Designing a minibinder against a bAvd-like domain-containing protein

The target is a bAvd-like domain-containing protein from the Patescibacteria group.

Target sequence: MLTGKENHTHTLPKFDIPILQKLYEFYGLLYQYLKIFPKKDRYSLGQKLESISLDIIESTFEIPRKKGQDKISLLQEASGKLDLLKFLIRLAKDTQALDNKKYVTLEEALQEIGRMLGGWLRATQEKQLPS

Starting binder sequence: DDDDDDDDDDDDDDEEILEEIFDLLARAVSRAKQLRKAKNSKNASESEINSLKSSAKSYLSQAMRKAYQLSKKNPDVFDLFHILFLLLLFLLN

The two are predicted to dock like this:
């Protein structure tokens, strides 16, 4: 059931531009912090952190192009990668590659991204009509 | 004599343009991932690295042109333009 559109021709689809903004803000911070990682961590933990972050960003560009269960599956995969990222960021603090202030900054961003991803998943599941 | 209020279809075109932008961005990020893997492996030739850079830049240029067109009709797309610029800066480093 489609309500009549109000000539509101200017409205972009509200796909998750805010999550993209937050992810880029997070990546920008991570990129700067990785430059001062100890050498022993830069090419192991640091590369892993960057790789997972880019995987999540790639997902946010792919998810809007999917529908139904494929979209739900990608959202769930992105959530799992986010959980792994949260774990590795904490590991970076525990092994002193990040100081506590940088850890808190990144963790707070990841928590917000997680809330956005969870909301996106829930909204996608609610649009799934029974067949 | 138009048979309806299909009016403009501008919203449909905008949504299609946005989907194309996201496809191009996904392709650019995929190339950036390959580029970083190639640089880390030390097995990649300079030619392969340059090809990956060129491909990523091409996808980003196409996405930026489409985002610019979209921003003329939908001013709220400016944040997307900013995201595209940041991604381009990443690929240049």
């Amino acid at each position: 059931m489609l309500t009549g559109k109000e000539n509101h021709t200017h409205t972009l689809p509200k796909f998750d531009i805010p999550i993209l903004q937050k992810l880029y803000e997070f990546y920008g911070l991570l990129y700067q912090y990785l430059k001062i990682f100890p050498k022993k961590d830069r090419y192991s933990l640091g590369q892993k952190l960057e790789s997972i972050s880019l995987d999540i960003i790639e997902s946010t560009f792919e998810i809007p192009r999917k529908k139904g269960q494929d979209k739900i599956s990608l959202l769930q995969e992105a959530s799992g990668k986010l959980d792994l990222l949260k774990f590795l960021i904490r590991l970076a603090k525990d092994t002193q590659a990040l100081d506590n202030k940088k850890y808190v900054t990144l963790e707070e961003a990841l928590q917000e991204i997680g809330r956005m991803l969870g909301g996106w998943l829930r909204a996608t599941q609610e649009k799934q009509l029974p067949s | 004599d138009d048979d309806d209020d299909d009016d403009d279809d501008d919203d449909d075109d905008d949504e299609e343009i946005l989907e194309e932008i996201f496809d191009l961005l996904a392709r650019a990020v995929s190339r950036a991932k390959q580029l970083r893997k190639a640089k880390n492996s030390k097995n990649a030739s300079e030619s392969e690295i340059n090809s990956l850079k060129s491909s990523a830049k091409s996808y980003l240029s196409q996405a930026m042109r489409k985002a610019y067109q979209l921003s003329k009709k939908n001013p709220d797309v400016f944040d997307l333009f900013h995201i595209l610029f940041l991604l381009l800066l990443f690929l240049l480093n």

All structures and binding outcomes here are computed predictions, not measurements.

The first variant changes the binder at L25Q and A26V in helix 1 and D76E in helix 3. Its predicted binding underperforms the starting design, which remains the current lead. L25 rests against target F61, A26 grazes target E58, F61 and E62, and D76 has no stable partner. The variant has no reliable pose. A polar glutamine may suit the aromatic ring poorly, or valine may crowd the helix, but the effects cannot be separated.

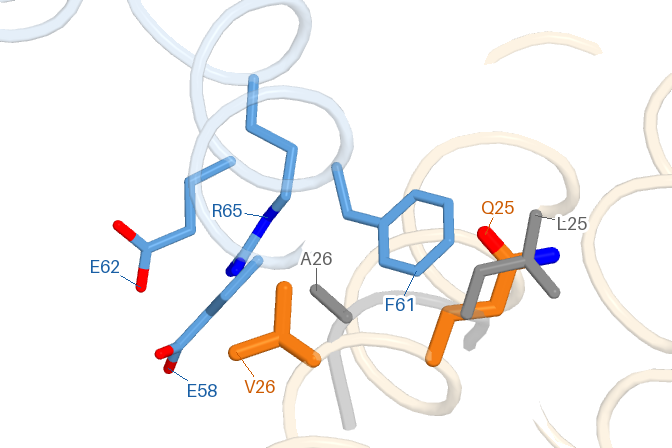
A26V and L25Q near target E58, F61, E62 and R65, with old side chains in gray, new ones in orange and target residues in blue. Here and below, any dashes link polar atoms that lie close in one sampled model; the text follows the consensus of the predictions, so the two can differ.

Against the target, the D23E and K33F form is predicted to perform worse than the current lead. In helix 1, D23 forms a salt bridge with target R65, while K33 lies against target L54 and pairs with D55 and E58. The variant cannot be placed with confidence. Glutamate keeps the charge at 23, whereas phenylalanine cannot pair with acids, making K33F the likelier cause.

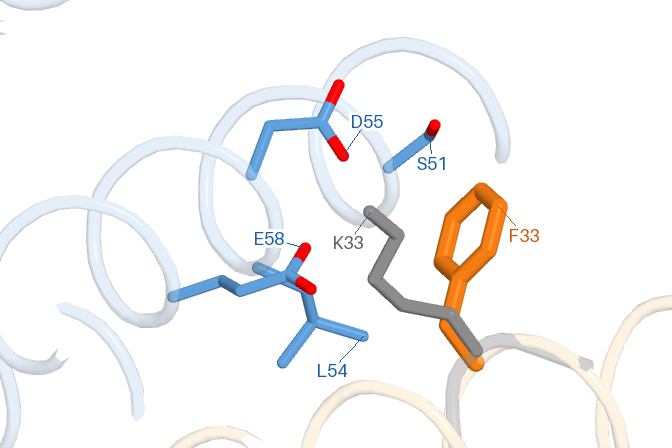
K33F near target S51, L54, D55 and E58, with the variant overlaid on the earlier pose.

The predicted effect of D23Y and L86K on binding is favorable, and this variant becomes the current lead. Y23 gives up the salt bridge but still lies against target R65, a natural partner for an aromatic ring. In helix 3, K86 lacks the contact leucine made with target Y24. Nearby, binder L80 gains target F15, and L84 takes over target L20 from I83. The gain may come from the tyrosine or from this repacking.

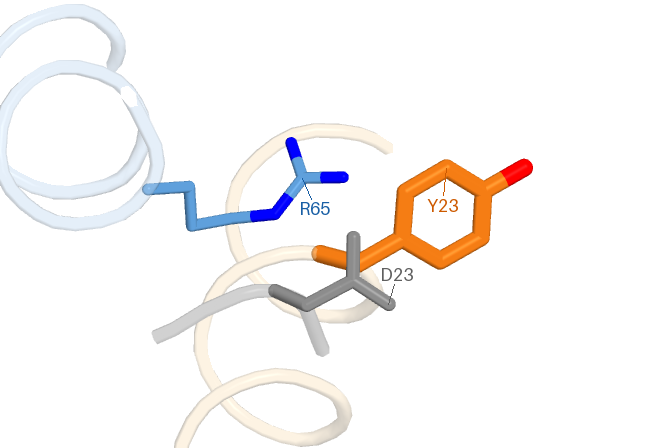
D23Y beside target R65.

The D10Q and L80D variant's predicted binding parallels the current lead, so neither change is kept. Position 10, in helix 1, has no lasting target contact with either residue. In helix 3, L80 touches target F15 and I17, while aspartate retains only I17. A large hydrophobic side chain seems dispensable here.

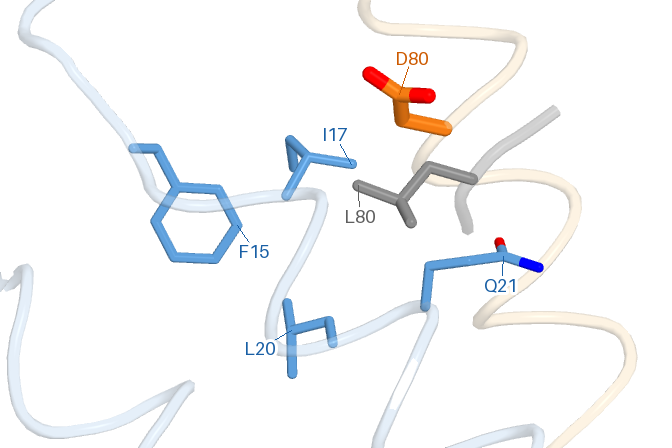
L80D near target F15, I17, L20 and Q21.

Against the target, the F22Y, K33E and R36H form is predicted to perform far worse than the current lead and is dropped. In helix 1, F22 nestles among target F15, F61, P64 and R65, K33 pairs with target D55 and E58, and R36 pairs with target E50. No dependable pose emerges. Reversing one positive charge and largely removing another probably repels this acidic surface, and the tyrosine hydroxyl may also fit poorly among mostly nonpolar neighbors.

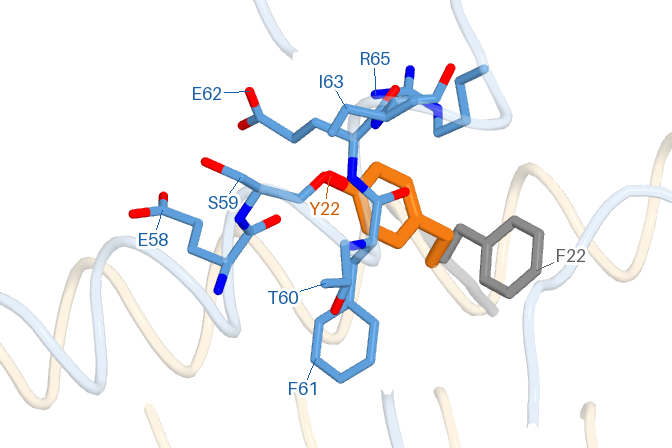
F22Y near target F61, E62, I63 and R65, with the variant overlaid on the earlier pose.

The modelled effect of S30R, K37N and L80D is favorable, and all three enter the current lead. In helix 1, S30 only brushes target E58, but arginine reaches it and forms a salt bridge. Binder K33 releases E58 and gains target S51, while V29 gains target I57. Position 37 skims target Q47 before and after, and D80 again keeps only target I17. Since L80D was part of a neutral pair, the new charge pairing is a plausible source of the gain, though it is not tested alone.

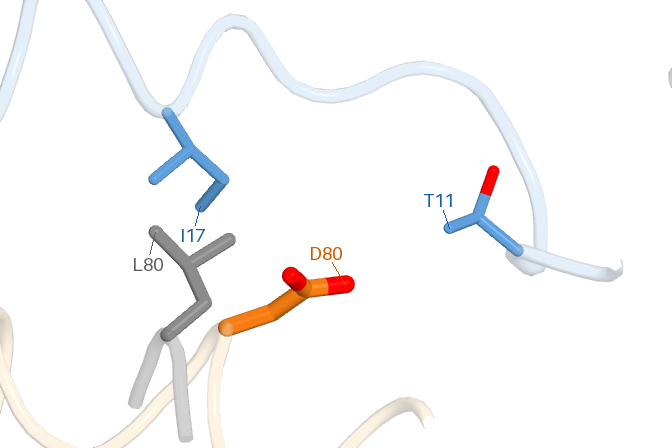
L80D near target T11 and I17, with the old binder overlaid on the new pose.

The L18T, K33R and N40R variant's predicted binding falls far below the current lead, which stays. Along helix 1, L18 covers target L12 and P13, and N40 meets target Y43. K33 hydrogen-bonds to target S51, lies against L54 and pairs with D55. The variant's placement is uncertain. Arginine preserves the charge at 33, so any harm there would more likely reflect shape, but either other change could be responsible.

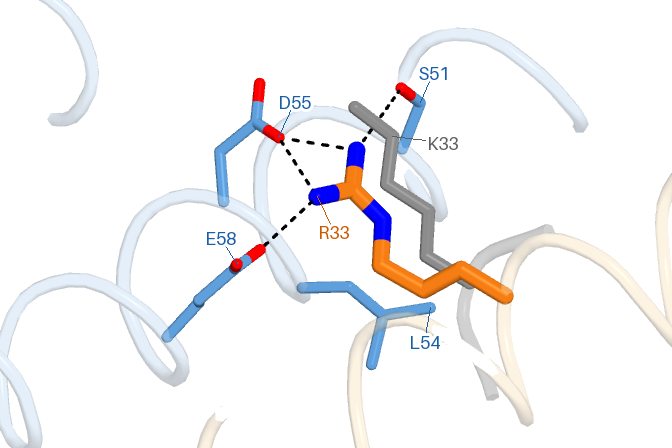
K33R near target S51, L54, D55 and E58.

Against the target, the D14A and D80K form is predicted to perform on a par with the current lead and is set aside. In helix 1, D14 has no stable partner, and alanine only grazes target L12. K80 touches target I17 just as aspartate does, suggesting that charge matters little there. Binder R36 loses target Y31, and K86 loses a contact it makes with target Y24 in the current lead, at no evident cost.

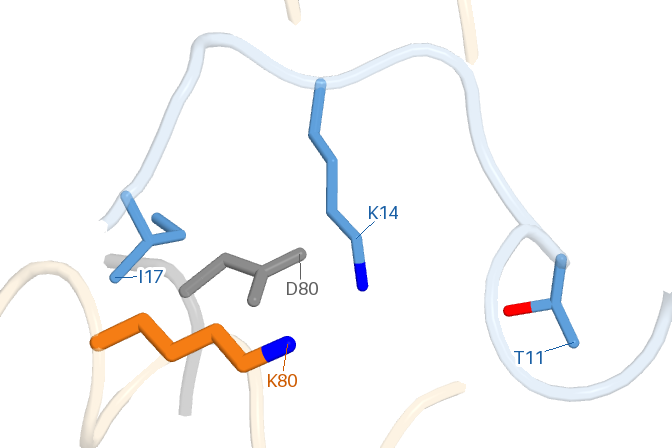
D80K near target T11, K14 and I17.

The computed effect of I83Y and F90L, both in helix 3, is neutral, and neither is kept. Tyrosine meets target Q21 and Y24 as isoleucine does. At 90, the smaller leucine keeps target Y31 but loses Y27. Binder V29 trades target F61 for L54, and R36 packs less against target Y31 and E50. This face appears to tolerate some exchange of aromatic and aliphatic side chains.

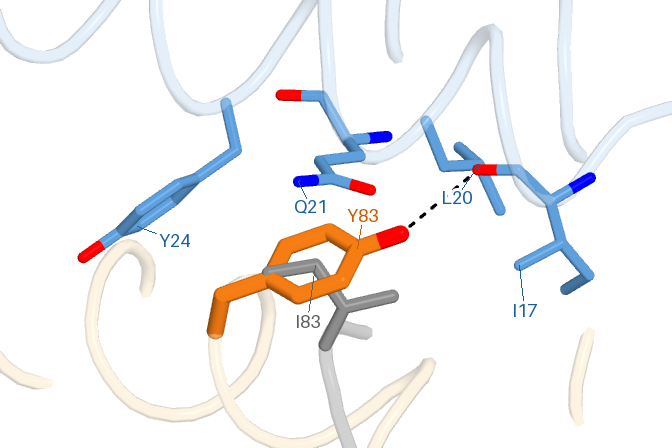
I83Y near target I17, L20, Q21 and Y24.

The E15Y and L18A variant's predicted binding matches the current lead, which is retained. In helix 1, E15 has no steady partner in this design, and tyrosine only brushes target L12 and K67. Shortening L18 loses target L12 but preserves P13, and the pose shifts. Leucine at 18 therefore seems inessential, at least alongside Y15.

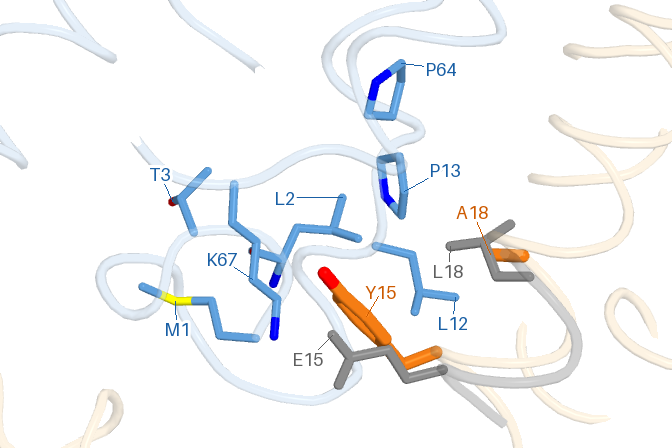
E15Y and L18A near target L12, P13, P64 and K67.

Against the target, the N74Y and D76E form is expected to perform about as well as the current lead and is not adopted. Neither original residue holds a steady contact here. Y74, in the loop before helix 3, lies against target H8, L12 and P13, and E76 reaches target T9. These added contacts bring no gain, perhaps because the target's N-terminal stretch is flexible.

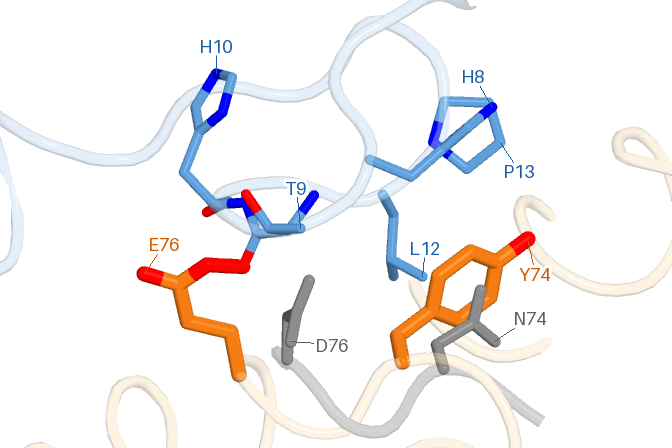
N74Y and D76E near target H8, T9, L12 and P13, with the old binder overlaid on the new pose.

The predicted effect of R36H and L91R is strongly detrimental, and both are discarded. R36 lies against target Y31 and pairs with E50, while L91, in helix 3, meets target Y27 and L54. No trustworthy pose results. Histidine is shorter and mostly uncharged, and arginine at 91 would bring charge into a hydrophobic contact. Both variants containing R36H fare very poorly, which casts suspicion on it without isolating it.

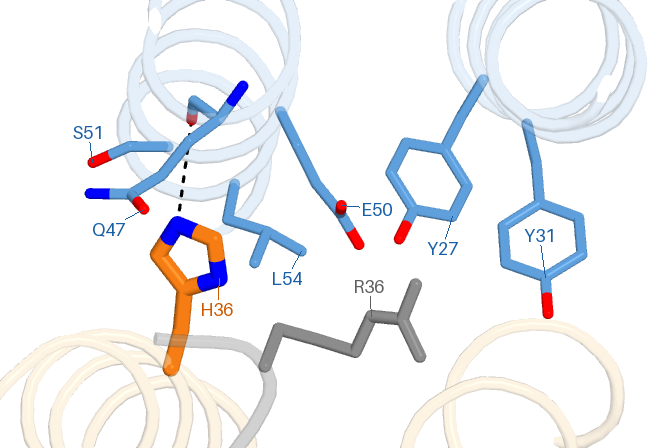
R36H near target Y27, Y31, Q47 and E50.

The Y23F and A26G variant's predicted binding underperforms the current lead, so both changes are dropped. Phenylalanine still meets target R65, but glycine loses alanine's contact with target E62 and only skims E58 and F61. Binder K33 loses target S51 and regains E58, N40 loses target Y43, and L18 gains target F15. Glycine may loosen both the packing and helix 1 itself, although the missing hydroxyl could also matter.

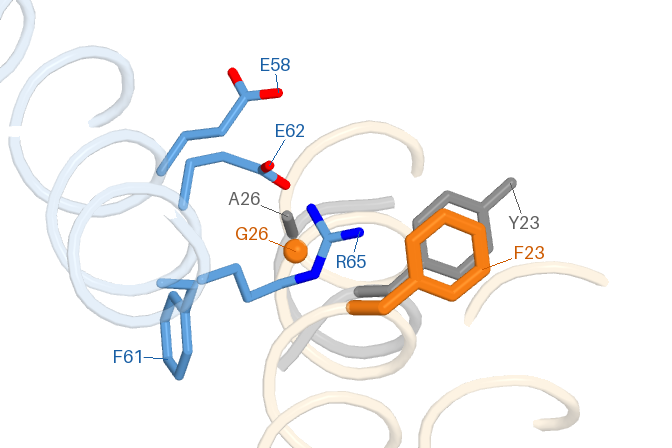
A26G and Y23F near target E58, F61, E62 and R65.

Against the target, the N40Y and N74Y form is predicted to perform better than the current lead and replaces it. N40 touches only target Y43, whereas tyrosine spans Y43 and Q47 and hydrogen-bonds to E50. Y74 adds a contact with target L12. The pose shifts, and binder K86 and L87 lose target Y24 and I57, respectively. Because N74Y was part of a neutral pair, Y40, with both a ring and a hydroxyl to offer, is the likelier contributor.

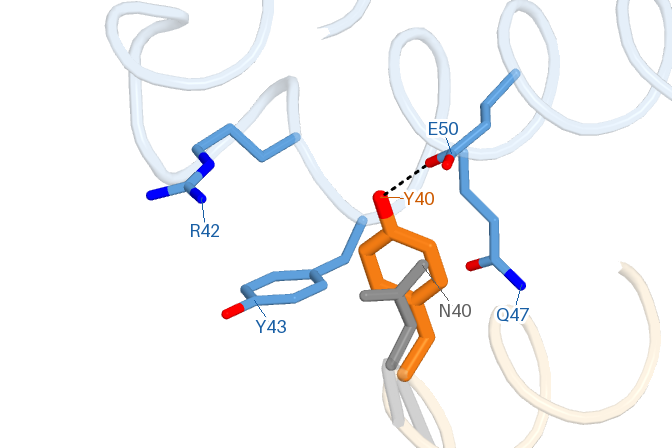
N40Y near target R42, Y43, Q47 and E50.

The modelled effect of D8Q and V77H is neutral, leaving the current lead in place. Position 8, in the N-terminal loop, finds no stable partner either way. In helix 3, V77 also has none, while histidine rests on target L12 and hydrogen-bonds to its backbone. Binder L87, F90 and L91 gain target I57, Y27 and L54, respectively, and N37 loses a hydrogen bond to target Q47. The contacts do not explain why nothing improves.

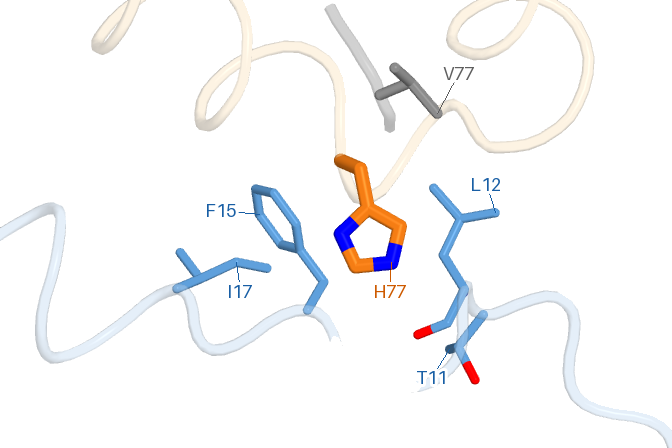
V77H near target T11, L12, F15 and I17.

The D10Q and E19D variant's predicted binding outperforms the current lead, and both changes are kept. Position 10 again lacks a steady contact. In helix 1, E19 only grazes target R65, but the shorter aspartate sits against it and forms a salt bridge, while binder V29 gains target L54. Aspartate probably positions the charge better, letting R65 meet both an acid and the ring of binder Y23.

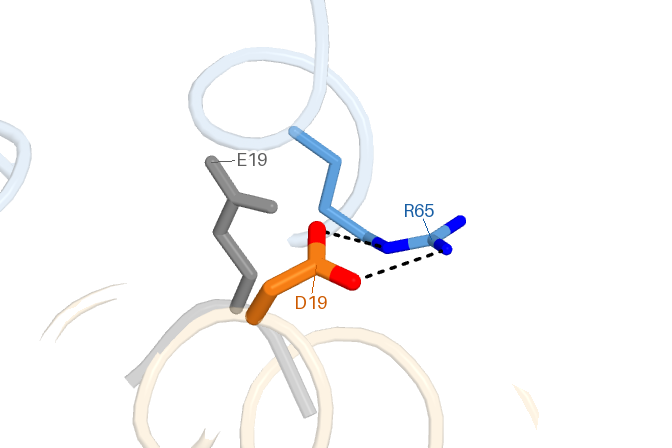
E19D beside target R65.

This variant is the best overall, with a confidently modelled interface and predicted binding far better than the start. It carries D10Q, E19D, D23Y, S30R, K37N, N40Y, N74Y, L80D and L86K.

Final binder sequence: DDDDDDDDDQDDDDEEILDEIFYLLARAVRRAKQLRNAKYSKNASESEINSLKSSAKSYLSQAMRKAYQLSKKYPDVFDDFHILFKLLLFLLN

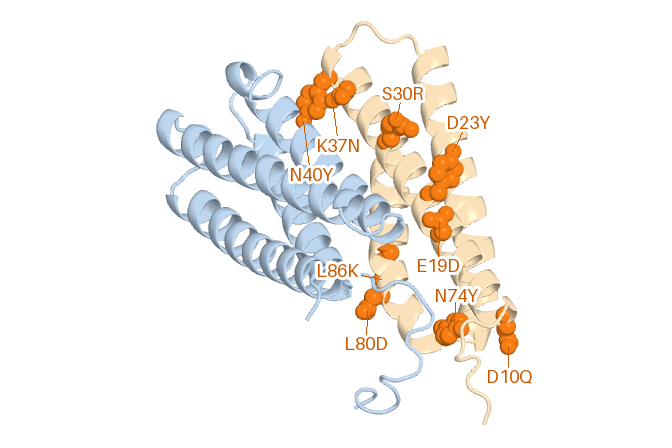
The whole final complex, with the target in pale blue, the binder in pale orange and side chains that differ from the start as orange spheres.

The predictions favor a binder whose helix 1 offers hydrophobic F22, L25 and V29 to the target surface running from L54 through F61 to P64, with a small alanine at 26. They favor positive R30, K33 and R36 facing target E58, D55 and E50, aspartate at 19 and tyrosine at 23 around target R65, and tyrosine at 40 beside target Y43, Q47 and E50. In helix 3, hydrophobic side chains at 83, 87, 90 and 91 suit target Y24, Y27 and Y31, while position 80 accepts either charge.

The predictions argue against replacing K33 or R36, putting polar or charged residues at 25 or 91, and using glycine or valine at 26, although each of these was tried only alongside other changes. Extra contacts with the target's N-terminal loop offer little predicted benefit by themselves.